The starting design is a 78-residue minibinder of two helices, and its target is an archaeal Zn-finger protein. As modelled, it has no reliable resting place on that target. Every structure and binding outcome here comes from computation, and none has been measured.

Target sequence: MEIYCPTCNKLTDHEIIRIRGKKVKEGIAKCKVCGTVHDFRLEDTKPKEVEVKTIISDVEKSWTENIKLERDRVLRVGEDFWVKEKNLRLKVTAIDCKDGQRRRAAKAEDIDTLWTIRYDRIRVKFSVHRGPITSSHFVWMVPEEYIEVGDVYKFGDLYGVVTKIKTEDGVIDRGRIQAKDAVRVYCRALKRRVGRALEETGETY

Starting design: SLEEIERLIEELMRQIFDILEILFALEEMIDKAEAKGDDEEVERLERRWEAESERLARVNAMKRRAQEMREELKKALQ

Computed backbone of the complex, before any changes:
């Protein structure tokens, strides 16, 4: 067994004389190189990483991935993170623990099922008003992407100018916010068609 | 040059606001001309509407491209 020898000042092969302990093993060993008899302590041999069963929702689709996370990492509902090897960004929506309890925070080793949504792009809700008529739309955006009052969006033949943006904290009628903070974007419709070369920006539903 | 991109976006936004003011005014003028039955004035205003709406489309496309460049530059500076 390779153990740090205090005389050799490096890892050397050792003969175990005595060993005890359940989680953290400790005892007495003799270095096979120099013959020094000394105390030793083995660290916890559990893997540094665990695979966490992760359910990923992407609007109408969902699937399961096993995600490698550091054993002691604490995950929290509302947190988002990159899974680089899968090129996915995930936001935690719920945590089901191995003890059968749903918690708002837990260590990766204690998690049975991590519930997430795909978060590398989000669906932002838009309302377009033309007099008394309102239509519902959405735009796929990066969470950090800005939405600014005065922006123009195209939904088929409909053109909407952003007039106000609803957030958790209220409504803004000037300036900008990030897409992740927009509860709903309100637009005023132009009565007539705008330009022939405008790029489609959003969908109606 | 993050500052240069920010100035470009501000200029493009100002142009967009100016064009939108013109378009909203044209909507009102066309409605009034239609109510009077002044077909020549309606046709003239609709040609102006088309010209301004084409300009809005181009300026808006330029603004969106500038916003994309800004986000790419911010990511590169992290």
């Amino acid at each position: 067994m390779e153990i740090y020898c205090p005389t050799c000042n490096k890892l050397t092969d050792h003969e175990i004389i005595r060993i005890r302990g359940k989680k953290v093993k400790e005892g007495i060993a003799k270095c096979k190189v120099c013959g020094t008899v000394h105390d030793f302590r083995l660290e916890d041999t559990k893997p540094k990483e665990v695979e966490v069963k992760t359910i990923i929702s992407d609007v109408e689709k969902s699937w399961t991935e096993n995600i490698k996370l550091e054993r002691d990492r604490v995950l929290r509902v509302g947190e988002d993170f990159w899974v680089k090897e899968k090129n996915l960004r995930l936001k935690v929506t719920a945590i089901d623990c191995k003890d059968g309890q749903r918690r708002r925070a837990a260590k990766a080793e204690d998690i049975d099922t991590l519930w997430t949504i795909r978060y590398d792009r989000i669906r932002v809700k838009f309302s377009v008003h033309r007099g008394p008529i309102t239509s519902s739309h959405f735009v796929w955006m990066v969470p950090e992407e800005y939405i600014e009052v005065g922006d123009v969006y195209k939904f088929g033949d409909l053109y909407g100018v952003v007039t106000k943006i609803k957030t958790e904290d209220g409504v803004i009628d000037r300036g900008r916010i990030q897409a992740k903070d927009a509860v709903r974007v309100y637009c005023r419709a132009l009565k007539r068609r705008v330009g022939r070369a405008l790029e489609e920006t959003g969908e109606t539903y | 040059s993050l500052e240069e991109i920010e100035r470009l976006i501000e200029e493009l936004m100002r142009q967009i606001f100016d064009i939108l003011e013109i378009l909203f005014a044209l909507e009102e003028m066309i409605d009034k001309a239609e109510a009077k039955g002044d077909d020549e004035e309606v046709e003239r205003l609709e040609r102006r509407w088309e010209a301004e709406s084409e300009r809005l489309a181009r300026v808006n496309a330029m603004k969106r491209r500038a916003q994309e460049m800004r986000e790419e530059l911010k990511k590169a500076l992290q």

Mutations are always in the binder, and target residues are identified as such.

## Mutant 1: E27D, Q67R, E68A

The E27D, Q67R, E68A variant shows far better predicted binding than the start, and it settles into a defined pose. On helix 1, D27 forms salt bridges with target R130 and R192 and rests against target L190. On helix 2, R67 pairs with target E148 and lies along target R176 despite their shared positive charge. A68 makes no lasting contact.

Complementary charges on both helices plausibly fix the orientation, although no single mutation can take the credit. All three are carried forward as the running best.

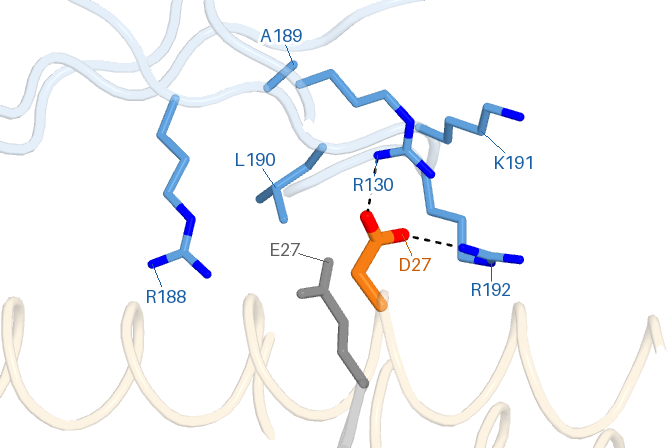
E27D near target R130, L190 and R192, with the old side chain in gray, the new one in orange and target residues in blue. Each close-up shows one of several predicted models, with close polar atoms joined by dashes; only those that persist from model to model count as bonds in the text.

## Mutant 2: I30A

I30A is likely a large setback. I30 on helix 1 leans on target R192, and alanine still touches that residue. Arginine has a long hydrocarbon stem beneath its charged tip, and a methyl group probably covers much less of it than isoleucine does. The running best keeps I30.

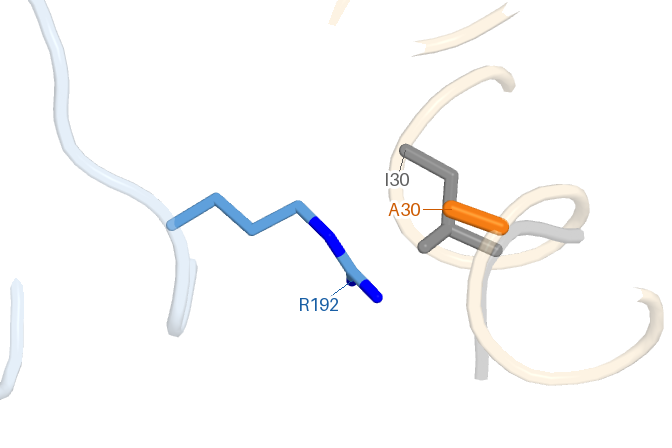
I30A beside target R192.

## Mutant 3: D27L

Against this target, D27L is predicted to be strongly unfavorable. The binder no longer has a dependable pose. Leucine could in principle pack against target L190, but it cannot replace the aspartate's salt bridges to target R130 and R192. This single mutation suggests that the carboxylate is central to positioning helix 1, and D27 stays.

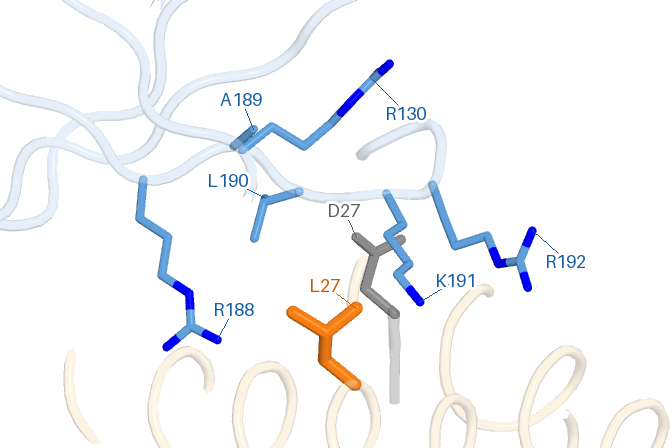
D27L with target R130 and the stretch from R188 to R192.

## Mutant 4: K74E

Computationally, the binder carrying K74E binds better than the running best. Position 74 lies near the end of helix 2, where neither lysine nor glutamate holds a contact with the target, so the contacts do not explain the gain. A more negative binder may suit this arginine-rich site at longer range. K74E joins the running best.

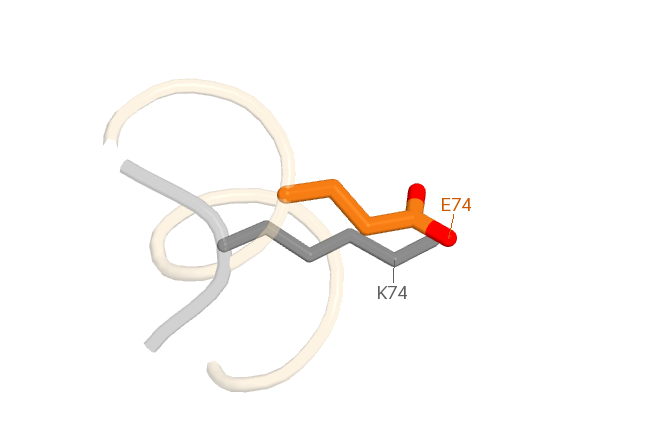
K74E, with no target residue near enough to be drawn.

## Mutant 5: F17Y, I30D, W49K

Following F17Y, I30D and W49K, the binder is predicted to bind much more weakly. W49 on helix 2 lies across target L190, R192, R193 and V194 and hydrogen-bonds to the backbone of target R193. Lysine keeps none of this, and D30 gives up the packing on target R192. On helix 1, Y17 still meets target V149 and adds contact with target R174 and a hydrogen bond to the backbone of target G175.

The pose moves: F24 leaves target V161 and L190, while D27 leaves target L190 and gains a salt bridge with target R188. Lost nonpolar packing probably outweighs the new contacts. None of these mutations is kept.

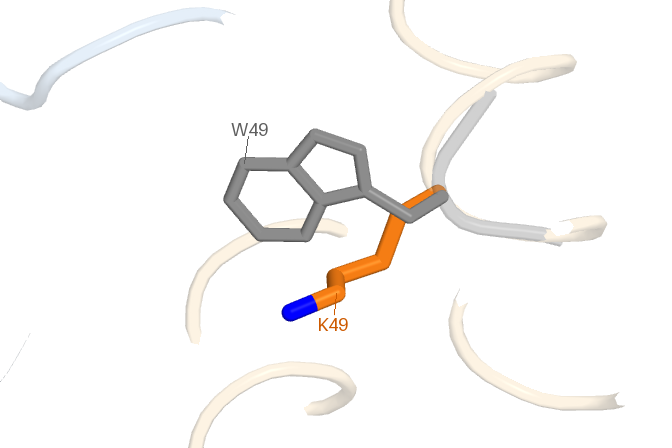
W49K, with the old binder laid onto the new pose and no target residue close enough to be drawn.

## Mutant 6: M13Y, D27R, E28D

The M13Y, D27R, E28D variant shows far poorer predicted binding, with no trustworthy pose. All three positions are on helix 1. In the running best, M13 touches target E148, D27 sits against target L190 and pairs with target R192, and E28 grazes target R188. Placing an arginine opposite the target's own arginines is the likeliest problem, though the other mutations may contribute. The mutant is dropped.

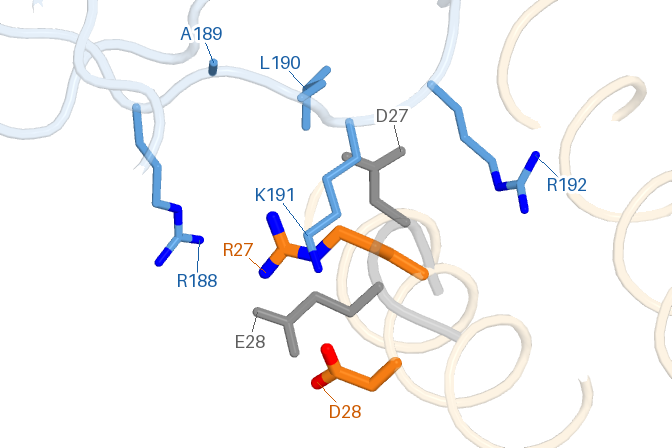
D27R and E28D alongside target R188 to R192.

## Mutant 7: E34K, L56I, R67L

Together, E34K, L56I and R67L are likely a major setback. On helix 1, E34K replaces a salt bridge to target R192 with a nearby like charge. On helix 2, L67 loses the arginine's hold on target E148 and R176, while position 56 only brushes the target before and after. M13 also slips off target E148. Disrupted charge pairing on both helices is a reasonable explanation, and the running best stands.

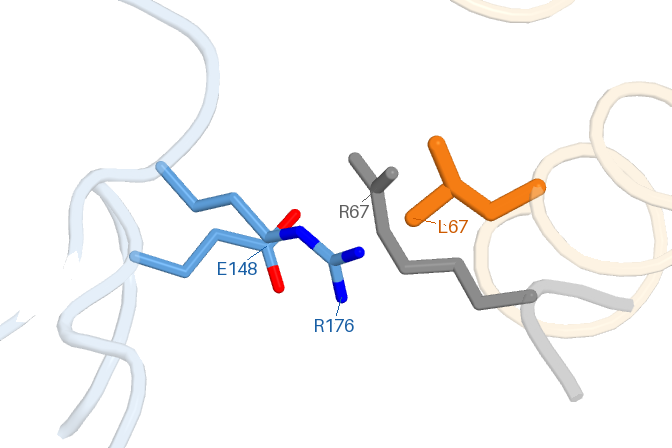
R67L with target E148 and R176.

## Mutant 8: D27E, I30E, E71M

For D27E, I30E and E71M against this target, the prediction is strongly unfavorable. No reliable pose remains. E71 on helix 2 has no stable contact to lose, so suspicion falls on the two positions facing target R192. E30 replaces a nonpolar side chain with a charged one, and E27 keeps its charge but is longer by one carbon. The unsettled starting design also has E27, which hints that length matters here without proving it. The mutations are discarded.

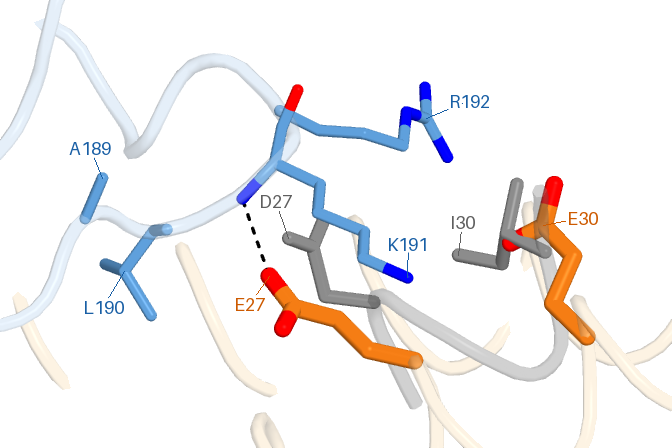
D27E and I30E near target A189, L190, K191 and R192.

## Mutant 9: M13H, F17Y

Computationally, the binder carrying M13H and F17Y compares very poorly with the running best. H13 loses the contact that flexible methionine makes with target E148, while Y17 rests on target V149 as phenylalanine does. Both mutations make this part of helix 1 more polar, which may weaken its packing, but their effects cannot be separated. M13 and F17 remain.

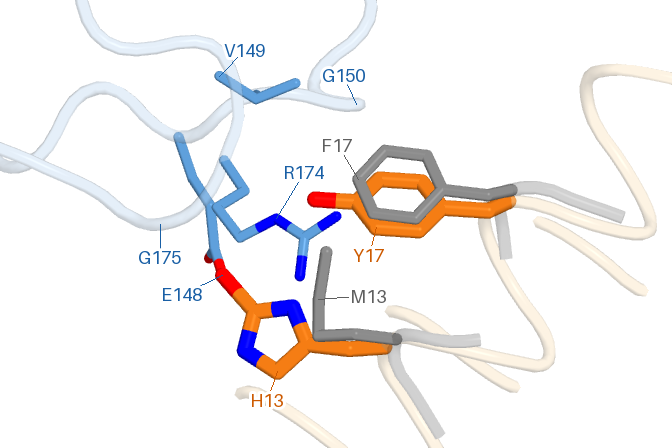
F17Y and M13H with target E148, V149, G150, R174 and G175.

## Mutant 10: W49F, R70E

Following W49F and R70E, the binder is expected to bind more strongly. F49 keeps the packing on target R192 but gives up the tryptophan's contacts with target L190, R193 and V194, including the backbone hydrogen bond. E70 lightly touches target R176, whereas R70 has no regular partner.

The contacts alone do not explain the gain. A negative charge near target R176 may help, or the smaller ring may fit more easily. Both mutations enter the running best.

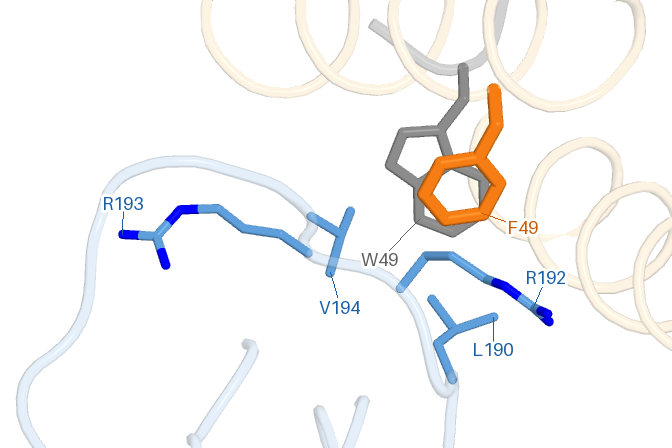
W49F beside target L190, R192, R193 and V194.

## Mutant 11: E11R

The E11R variant shows essentially unchanged predicted binding. Neither side chain at this early position in helix 1 engages the target. Since this reversal makes the binder more positive at no clear cost, any benefit of negative charge probably depends on where it sits. E11 is retained.

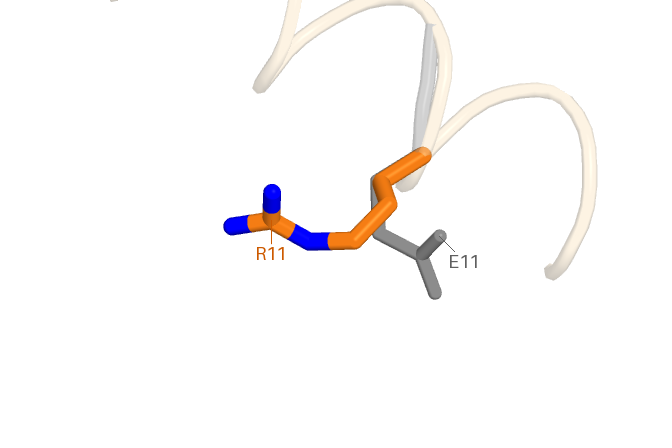
E11R, with no target residue within drawing distance.

## Mutant 12: D39T, K63R

D39T with K63R is likely a wash. Position 39, at the start of helix 2, stays clear of the target. Farther along, R63 preserves the lysine's salt bridges to target E148 and D151, though not its packing on target E148. This acidic patch appears to accept either positive side chain at 63. Neither mutation is carried forward.

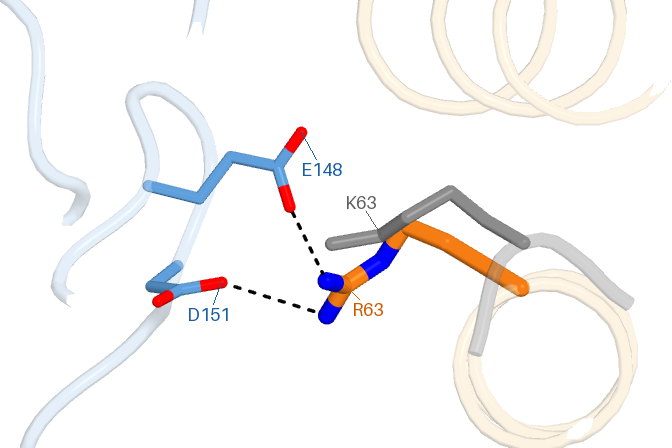
K63R facing target E148 and D151.

## Mutant 13: E71D

E71D has no clear predicted effect on binding to the target. In the present running best, E71 forms a salt bridge with target R176, and the shorter aspartate maintains it. L23 also comes to rest on target L190, without evident benefit. Either acid seems to serve here, and the running best keeps E71.

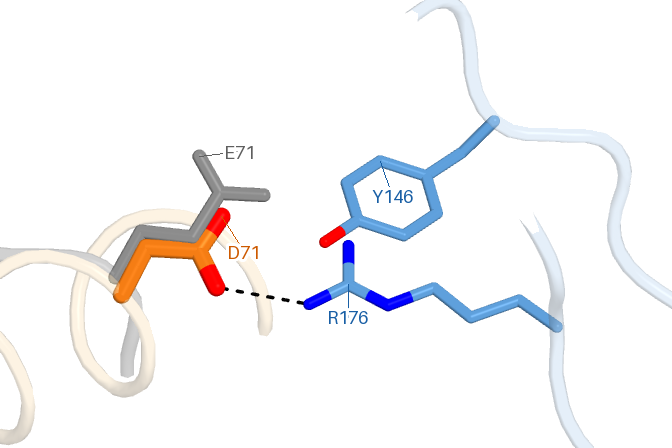
E71D with target Y146 and R176.

## Mutant 14: F24Y

Computationally, the binder carrying F24Y binds less well than the running best. The ring on helix 1 still covers target V161, R188 and L190, and tyrosine adds a hydrogen bond to the backbone of target R188. However, D27 and D31 both lose their salt bridges to target R130. Accommodating the hydroxyl may disturb neighboring charge pairs that are worth more than the new bond. F24 stays.

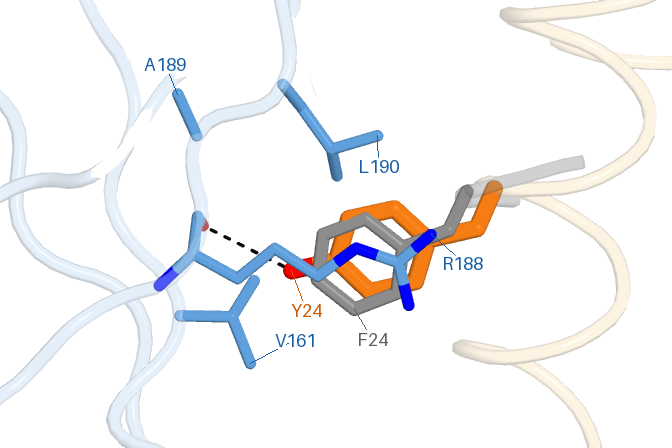
F24Y beside target V161, R188, A189 and L190.

## Mutant 15: F49L, R67S, E70S

Following F49L, R67S and E70S, modelled binding is much weaker. L49 still reaches target R192, but the short serines abandon the contacts of R67 with target E148 and of both R67 and E70 with target R176. The binder shifts, K63 separates from target D151, and E21 picks up a salt bridge with target R188. Losing R67 is a plausible cause, as in mutant 7, though it is again one of several mutations. The running best is unchanged.

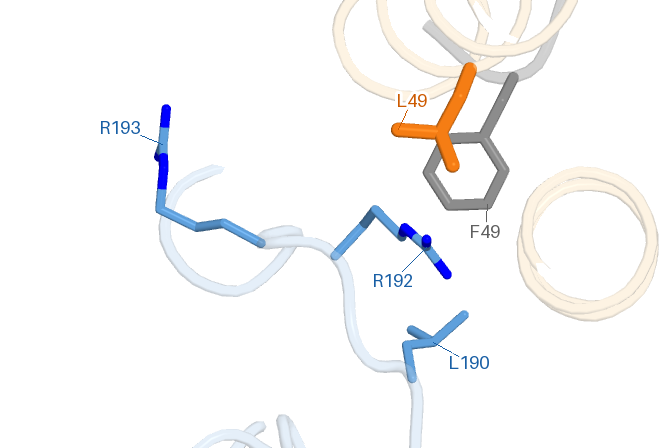
F49L near target L190, R192 and R193.

## Mutant 16: R67K

The R67K variant shows far poorer computed binding. Lysine keeps the salt bridge to target E148 and remains close to the positive charge of target R176, but no longer packs against it. Once more, K63 loses target D151 while E21 gains target R188.

Arginine's flat guanidinium group can stack on another arginine, which lysine's amine cannot do in the same way. That may be why charge alone is insufficient here. R67 is retained.

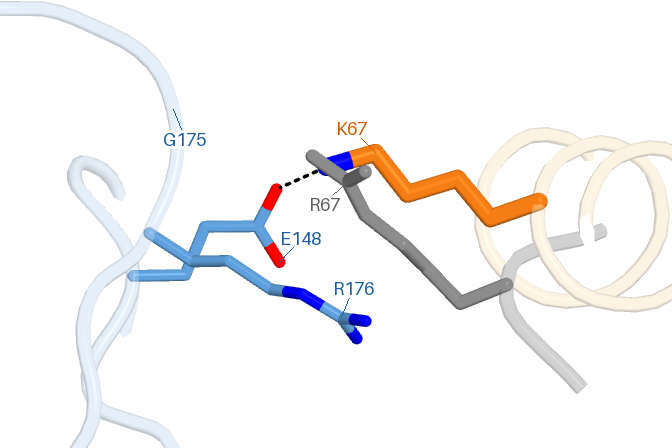
R67K with target E148, G175 and R176.

## Mutant 17: F24L, F49A

F24L with F49A is likely a severe setback. The binder moves to a different pose, in which L24 has left target V161, R188 and L190 and merely skims target D173. A49 trades packing on target R192 for a glancing contact with target R188. D27 also loses target R130, L190 and its hydrogen bond to the backbone of target K191. One or both rings probably hold the binder in register, and both are kept.

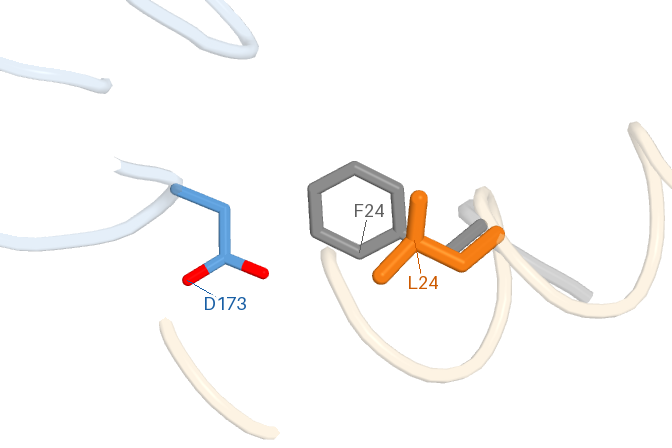
F24L near target D173, with the old binder laid onto the new pose.

## Mutant 18: R64Y

R64Y is predicted to be about neutral against this target. R64 on helix 2 has no persistent contact, whereas tyrosine hydrogen-bonds to target D151, and E28 gains a salt bridge with target R188. These polar contacts may only repay the cost of displacing water. The mutation is not adopted.

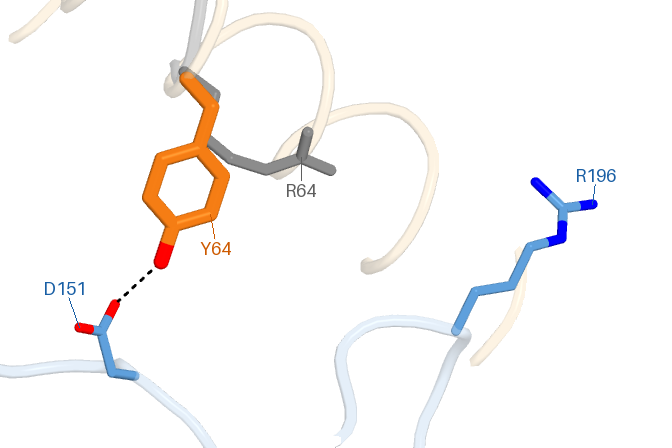
R64Y with target D151 and R196.

## The final design

The best design overall is mutant 10, which carries E27D, W49F, Q67R, E68A, R70E and K74E. It has a well-defined modelled interface and is predicted to bind far better than the start.

Final design: SLEEIERLIEELMRQIFDILEILFALDEMIDKAEAKGDDEEVERLERRFEAESERLARVNAMKRRARAMEEELEKALQ

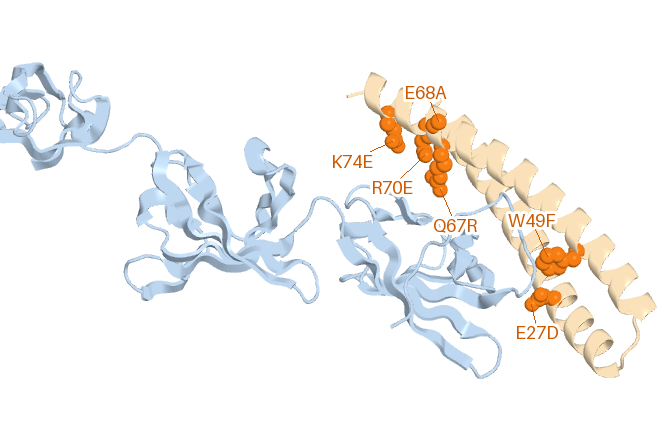
The whole final complex, with the target in pale blue, the binder in pale orange and side chains that differ from the start as orange spheres.

## What this target wants

On helix 1, the predictions favor acidic side chains facing target R130, K191 and R192. Aspartate at 27 is the best supported, and it also hydrogen-bonds to the target backbone, while D31 and E34 extend the salt bridges. Nonpolar bulk belongs beside these charges: isoleucine at 30 and an aromatic ring at 49 against target R192, and phenylalanine at 24 over target V161, R188 and L190. M13, F17 and L20 continue the packing along target E148 to G150, though none is tested alone.

On helix 2, the predictions favor arginine at 67, where it both pairs with target E148 and lies against target R176. Lysine or arginine at 63 serves target E148 and D151, and either acid at 71 serves target R176. S53 adds an untested hydrogen bond to the backbone of target G195. Glutamate is favored over lysine at 74 and may also help at 70.

The predictions argue against removing the aspartate at 27, placing positive charges opposite target R192, shrinking I30, or stripping the rings from 24 and 49 together. Even conservative mutations such as R67K and F24Y are computed to weaken binding, so an added polar contact is best sought only where it leaves the existing packing and salt bridges intact.